# Tuning a minibinder against a PilZ domain, swap by swap

The target is a PilZ domain-containing protein from *Paraglaciecola*, possibly just one domain of it: MSLNHRTSNRAPLALEVKVRHMGKEMGETCTRNISPFGAFIEMPHPELRPDDFIELYFTDEQQNDALLLQKGLITHCSQEGIGVLFAYDSNEFRQMLHKKMPNKHRSRVFSS

The starting design is a 71-residue minibinder: QAAEIYASGQRFARNFDPDQEVSEEEVREMERALRQLRRLPPSPKQAWLIALLERLLRFIRRVRRRRRRRQ

A model of the two together, with the target as the first chain:
């Protein structure tokens, strides 16, 4: 059952991301894996807690390095980072992700 | 019908601003959308939106309690 859901659709892909939480800049880090629905982000931090609202800024090189905002909710926290469920399903984000995704992962990640 | 249910649920997350107060009517609308989503056939999008709205509601209720305590 769990392998048929969101986490099994994530692919390993390191994307640089700026993280904001409750109006504070938490810094920059990378994703460990990502899909249109969520990501695991390498930012272990004691202030980041499950069910917190979080803002993620991704760089879109094709639009003059403009920052793409993705909103999310933290699903779990560990000493390695946080799992995030994205709150927004946009064509712009999907297109940026699709272009950066290795071809071998695209059918599984974008099947829905 | 399913497309309308998905669009309704997605609207709350897309437009959410954590600095804006959410009315009781909006909370009831979100809860209604959750009930409708749960009746749809299982799919990755359905599971995503359910999890999203459930967590968003928990966040909203937590913020509301803080604002009420300040008044």
């Amino acid at each position: 059952m769990s392998l048929n859901h969101r986490t099994s659709n994530r692919a390993p892909l390191a994307l640089e991301v700026k993280v904001r939480h409750m109006g504070k800049e938490m810094g920059e880090t990378c994703t460990r894996n990502i899909s249109p629905f969520g990501a695991f982000i390498e930012m272990p931090h004691p202030e980041l807690r499950p069910d917190d609202f979080i803002e993620l800024y991704f760089t879109d090189e094709q639009q003059n390095d403009a920052l793409l905002l993705q909103k999310g909710l933290i699903t779990h926290c560990s000493q390695e980072g946080i799992g995030v469920l994205f709150a927004y399903d946009s064509n712009e984000f999907r297109q940026m992700l699709h272009k950066k995704m290795p071809n071998k992962h695209r059918s599984r990640v974008f099947s829905s | 019908q399913a497309a309308e249910i998905y669009a309704s649920g997605q609207r709350f997350a897309r437009n959410f601003d954590p600095d804006q107060e959410v009315s009781e009517e909006e909370v009831r609308e979100m809860e209604r959308a959750l009930r409708q989503l749960r009746r749809l056939p299982p799919s990755p999008k359905q599971a995503w939106l359910i999890a999203l709205l459930e967590r968003l509601l928990r966040f909203i209720r937590r913020v509301r309690r803080r604002r009420r305590r300040r008044q």

The binder's third helix lies across the target's strands, meeting hydrophobic F53, L73 and L85 and an acidic pair, D51 and D52. Its first helix and the following loop reach target Y88, K71 and F53.

Every structure and outcome here comes from computer prediction, with nothing measured in the lab. Each variant is compared with the template, the best design so far.

## 1. R14E+L52M+L56I

How does R14E+L52M+L56I affect the bound state? It is predicted to be greatly destabilised. In the template, binder R14, L52 and L56 rest on target Y88, A87 and L73 respectively. The variant cannot be placed reliably on the target, so no single swap can be blamed.

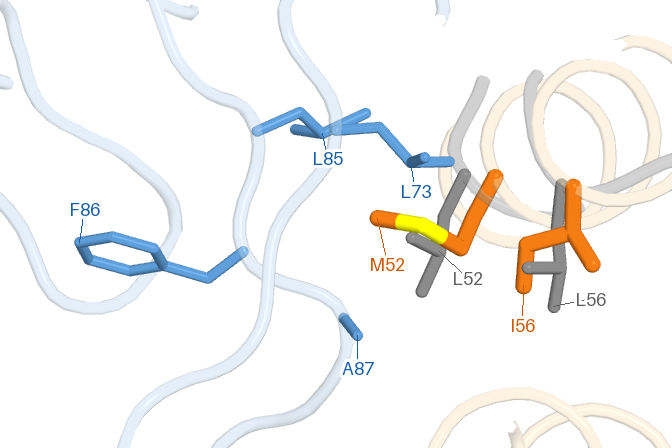
L52M and L56I near target L73 and A87, with old side chains gray, new ones orange and target residues blue. Here and below, any dashes link polar atoms that lie close in one sampled model; the text counts only contacts that most of the models share.

## 2. P44F

Would P44F hurt the binder's grip? No, it should improve it. The proline in helix 3 only grazes target R6, whereas phenylalanine packs against target L3, F37 and S112. The ring probably buries surface that proline cannot reach. P44F joins the template.

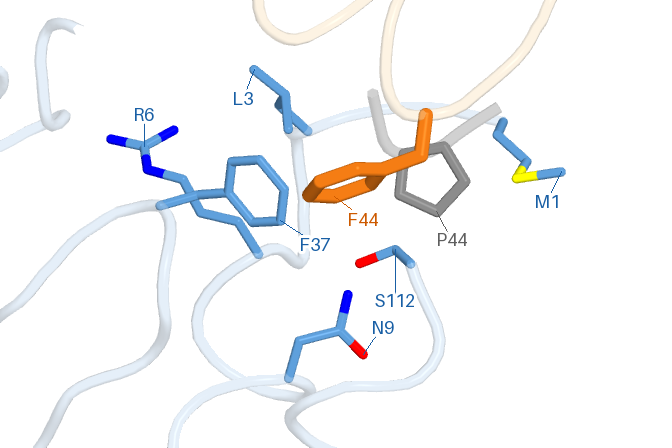
P44F among target L3, R6, F37 and S112.

## 3. A47D

Would you expect A47D to help the binder engage? No, predicted engagement seems unaffected. Alanine and aspartate both merely brush the target's N-terminal residues, which may be why the added charge matters little. The template keeps alanine.

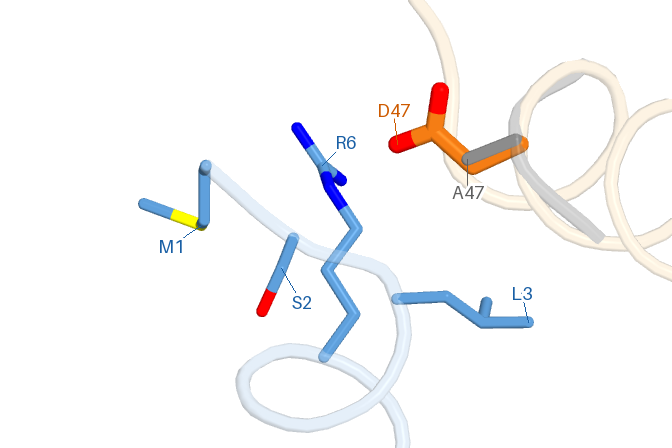
A47D beside target M1, S2, L3 and R6.

## 4. R14Q

Can R14Q out-bind the template? No, the prediction is a tie. Glutamine keeps helix 1's contact with target Y88, and its backbone gains a hydrogen bond to target K71. Arginine's charge appears dispensable here, but the template stays as it is.

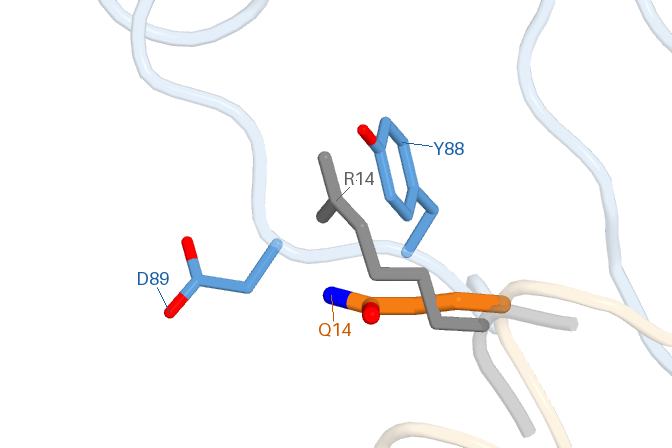
R14Q next to target Y88 and D89.

## 5. W48Y

Hypothetically, would W48Y make binding worse or better? Better, by prediction. Like tryptophan, tyrosine at this helix 3 position sits against target F37 and L85 and hydrogen-bonds to the backbone of target F86, though it gives up contact with target Y88. The smaller ring may fit more comfortably, but the contacts don't explain the gain. W48Y is carried forward.

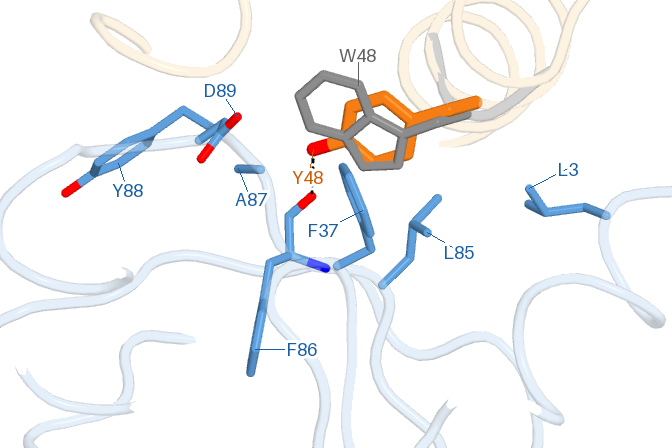
W48Y with target F37, L85, F86 and Y88.

## 6. F16W

What does F16W do to the bound state? It sharply destabilises the modelled complex. Either loop residue leans on target F53 and bonds to target K71 through its own backbone. Elsewhere, binder Q10 loses its hydrogen bond to the backbone of target A87, and binder L52 leaves target L85. The larger ring may nudge the binder out of position.

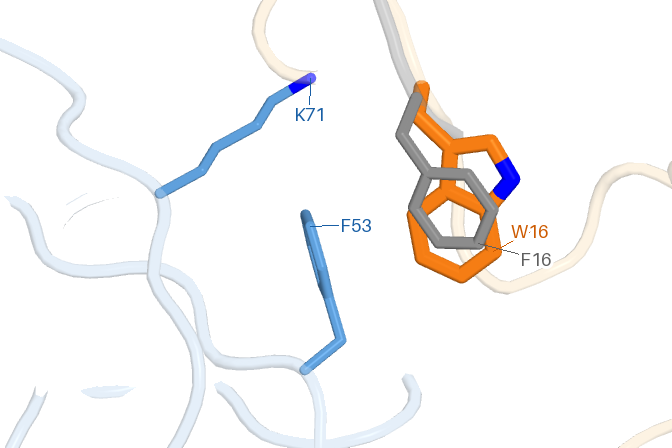
F16W beside target F53 and K71.

## 7. R14K

Would R14K loosen the binder's grip? No, binding is expected to hold steady. Lysine reproduces what arginine does in the current template, lying against target Y88 while its backbone bonds to target K71. One long, flexible side chain seems as good as the other, and R14 stays.

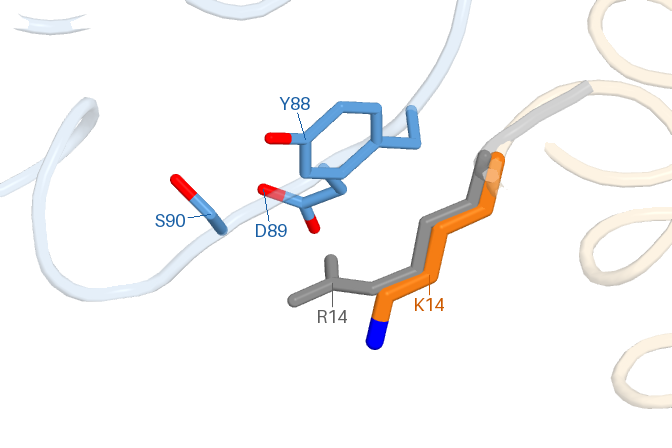
R14K near target Y88, D89 and S90.

## 8. R58Y

Should R58Y help the binder engage? No, it is predicted to hinder engagement severely. In helix 3, arginine both touches target D51 and forms a salt bridge with it, while tyrosine keeps only the touch. Hydrogen bonds from binder R14 to target K71 and from binder R62 to target P50 also disappear. Charge pairing probably matters here.

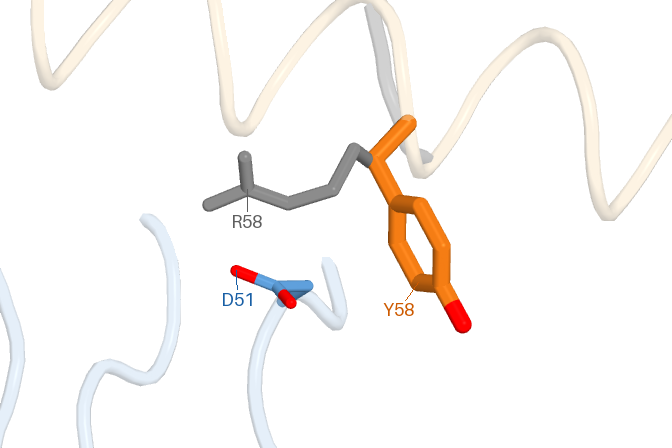
R58Y facing target D51.

## 9. A3E+Q10N+Q46R

Can A3E+Q10N+Q46R out-bind the template? No, it is predicted to fall short. Binder Q10, in helix 1, bonds to the backbone of target A87 and rests on target Y88, whereas the shorter asparagine hardly reaches Y88. Binder positions 3 and 46 make no lasting contact before or after. Lost reach is a plausible cause, but the swaps are not tested separately.

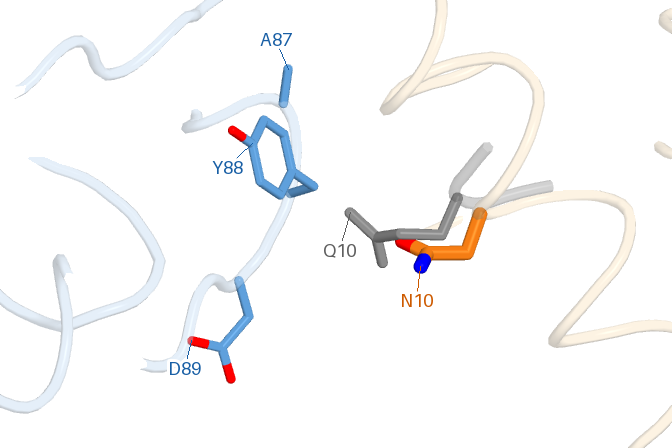
Q10N alongside target A87, Y88 and D89.

## 10. A51Y+L56I+R58K

Would A51Y+L56I+R58K make binding worse or better? Much worse, in the prediction. All three sit in helix 3. Tyrosine adds packing with target L3, L73 and L85, but isoleucine loses target L73, and lysine keeps the salt bridge to target D51 without arginine's packing. Binder Q10, A13 and R55 also lose contacts, while binder D19 gains some. The binder may be shifting, though the responsible swap is unclear.

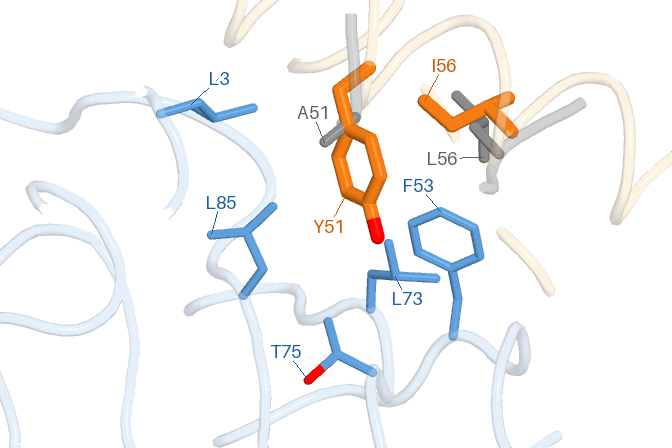
A51Y and L56I against target L3, F53, L73 and L85.

## 11. R14I

How would you characterise the impact of R14I? The computed bound state is destabilised. Isoleucine gains a backbone-to-backbone hydrogen bond with target A87 but drops the contacts with target K71 and Y88, and binder Q10 loses its own bond to A87. Since glutamine and lysine are tolerated, this position seems to prefer a longer side chain without a branch near the backbone.

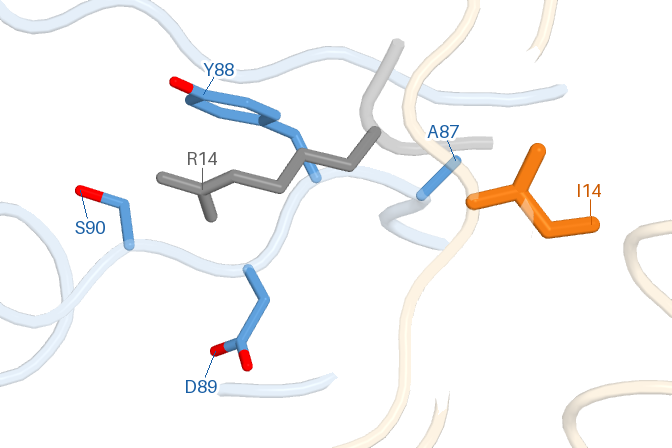
R14I near target A87, Y88 and D89.

## 12. D19Y+Q46R+A47D

Would D19Y+Q46R+A47D hurt the grip? No, predicted binding holds steady. The loop aspartate has no stable partner, while tyrosine meets target M22 and G23 and hydrogen-bonds to target E55 and the G23 backbone. Binder positions 46 and 47 still make little or no contact. Extra contacts evidently need not bring a gain, and the template is unchanged.

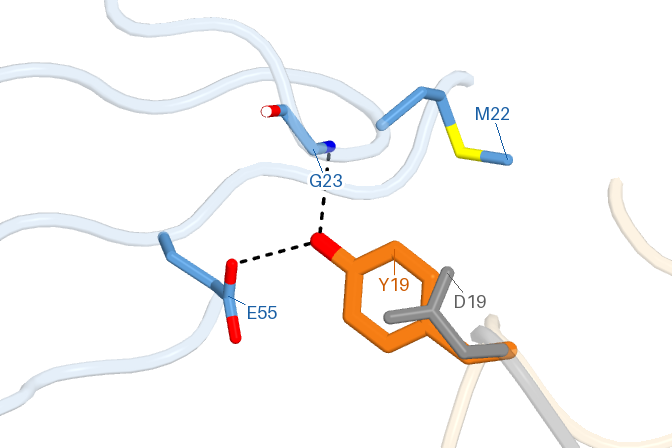
D19Y with target M22, G23 and E55.

## 13. R14I+A51S+R55T

Would you expect R14I+A51S+R55T to aid engagement? No, it should hinder it badly, and no reliable bound arrangement is predicted. In the template, binder R55 lies across target L73 and T75 and forms a salt bridge with target D51, a double job that short, neutral threonine is unlikely to manage. However, R14I already hurts alone, and the effect of A51S is unknown.

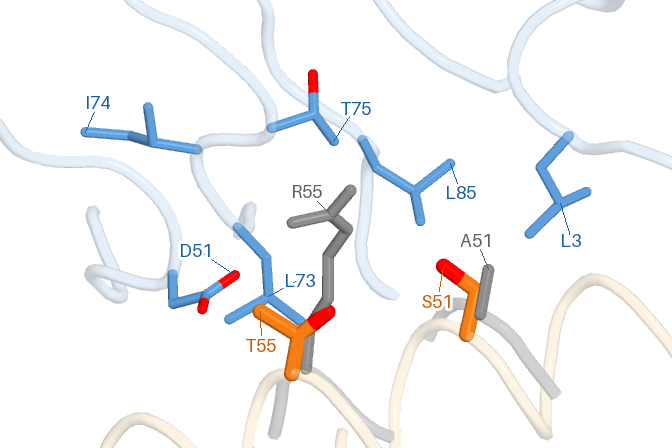
R55T and A51S near target D51, L73, T75 and L85.

## 14. F59W

Can F59W out-bind the template? No, its predicted binding falls short. Both rings reach from helix 3 to target M22, D52 and F53, but tryptophan loses target D51, and the bond from binder Q10 to target A87 goes too. This spot may be sized for the smaller ring.

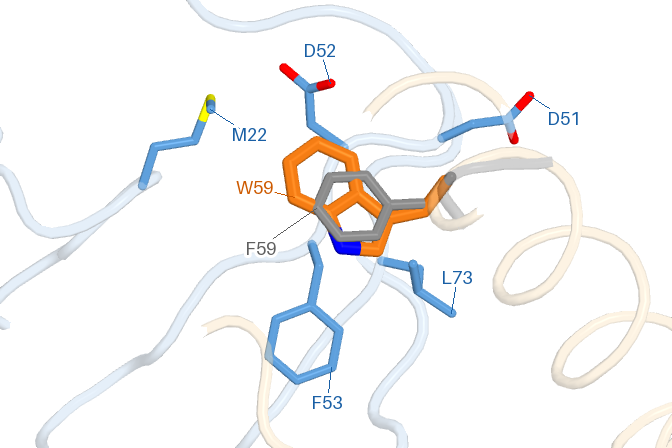
F59W among target M22, D51, D52 and F53.

## 15. Y48V

Hypothetically, is binding worse or better with Y48V? Far worse, as modelled. Valine still touches target F37, but loses target L85 and has no hydroxyl to offer the backbone of target F86. Binder Q10 also lets go of target A87. Valine is probably too short to span this site.

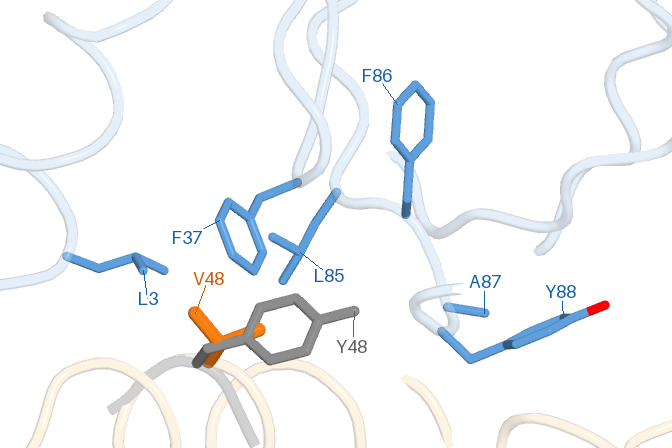
Y48V with target F37, L85 and F86.

## 16. Y48I

What is the impact of Y48I on the bound state? It is predicted to be strongly destabilised. Isoleucine is larger than valine yet loses the same contacts. Hydrophobicity alone seems insufficient: tyrosine and tryptophan both supply a broad ring and a hydrogen-bond donor, although these variants don't separate the two features.

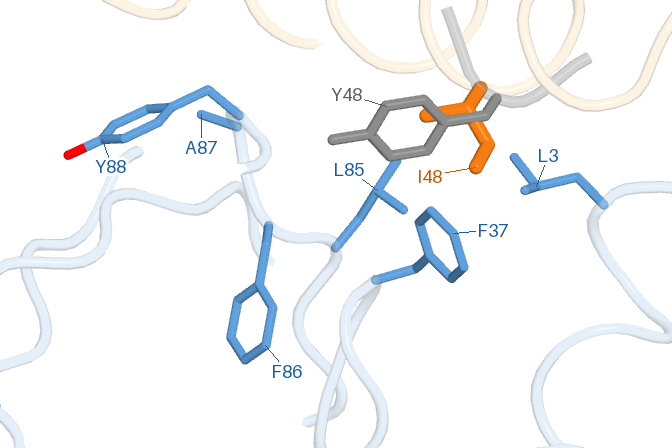
Y48I with target F37, L85 and F86.

## 17. Q10N+A13G+A51E

Would Q10N+A13G+A51E weaken the grip? No, it is predicted to improve it. Asparagine trades the bond to target A87 for one to the backbone of target D89, packing against Y88 and D89. Glycine largely gives up alanine's contact with target A87. Glutamate packs against target L3 and L85, which alanine only skimmed, and hydrogen-bonds to target H5. Binder F44 also reaches H5, and binder Y48 bonds to the backbone of target Y88.

Q10N also appears in the losing variant 9, so context may matter: perhaps glycine lets helix 1 settle closer. No swap earns the credit alone, and all three join the template.

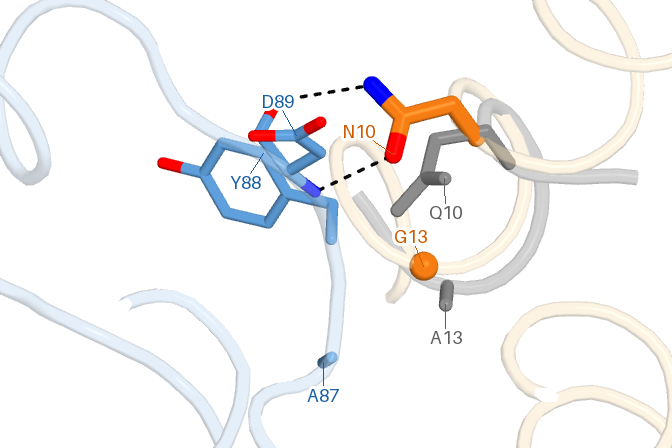
Q10N and A13G beside target A87, Y88 and D89.

## 18. R39A

Should R39A help the binder engage? No, modelled engagement is about the same. Neither side chain at this helix 2 position keeps contact with the target, which likely explains the tie. The template retains arginine.

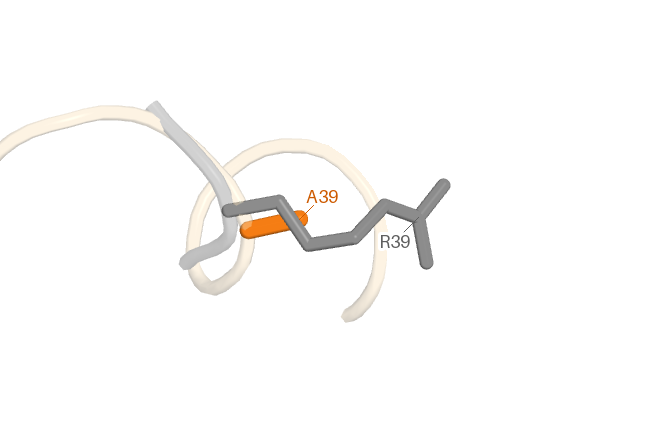
R39A, with no target residue close enough to draw.

## 19. G13Y

Can G13Y out-bind the template? No, it is predicted to fall far short. Tyrosine gains packing on target A87, but binder N10 loses its hold on target Y88 and D89, including the hydrogen bond. The bulky ring plausibly props helix 1 away from this target loop.

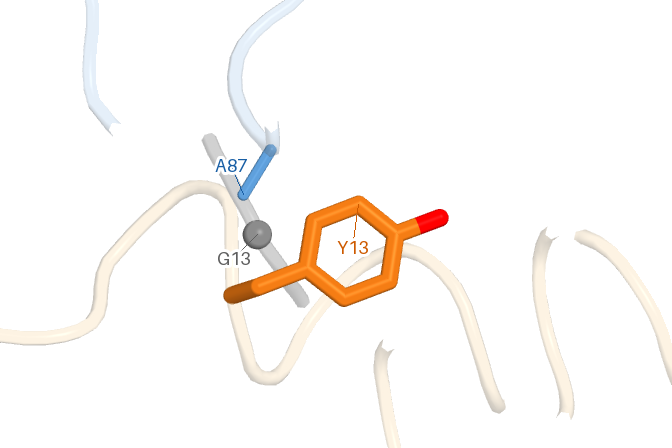
G13Y next to target A87.

## What this target wants

The best design is variant 17, which carries Q10N+A13G+P44F+W48Y+A51E and is predicted to bind far better than the start: QAAEIYASGNRFGRNFDPDQEVSEEEVREMERALRQLRRLPPSFKQAYLIELLERLLRFIRRVRRRRRRRQ

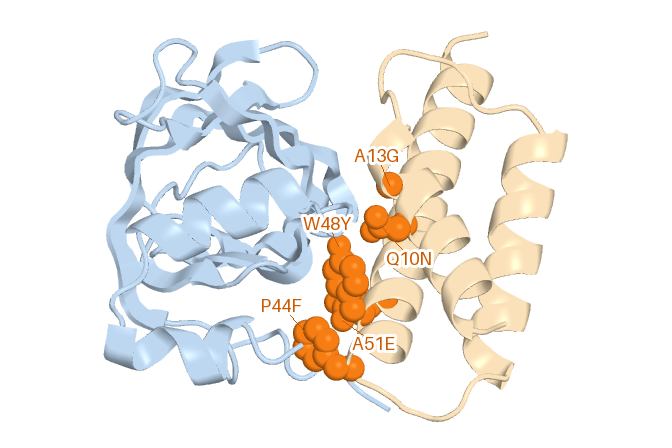
The final complex, with the target pale blue, the binder pale orange and side chains that differ from the start as orange spheres.

The predictions favor an interface carried mainly by binder helix 3. At one end, aromatic F44 and Y48 meet target F37, with Y48 also hydrogen-bonding to the target backbone. In the middle, binder E51 reaches target H5, while L52 and L56 supply hydrophobic packing. Further along, binder arginines 55, 58 and 62 pair with target D51 and D52, and binder F59 joins the loop's F16 around target F53.

In helix 1, they favor a long, flexible side chain at 14 and a small one at 13, with N10 supported only alongside G13 and E51. They argue against tryptophan at binder positions 16 and 59, tyrosine at 13 and 58, isoleucine at 14, and valine or isoleucine at 48.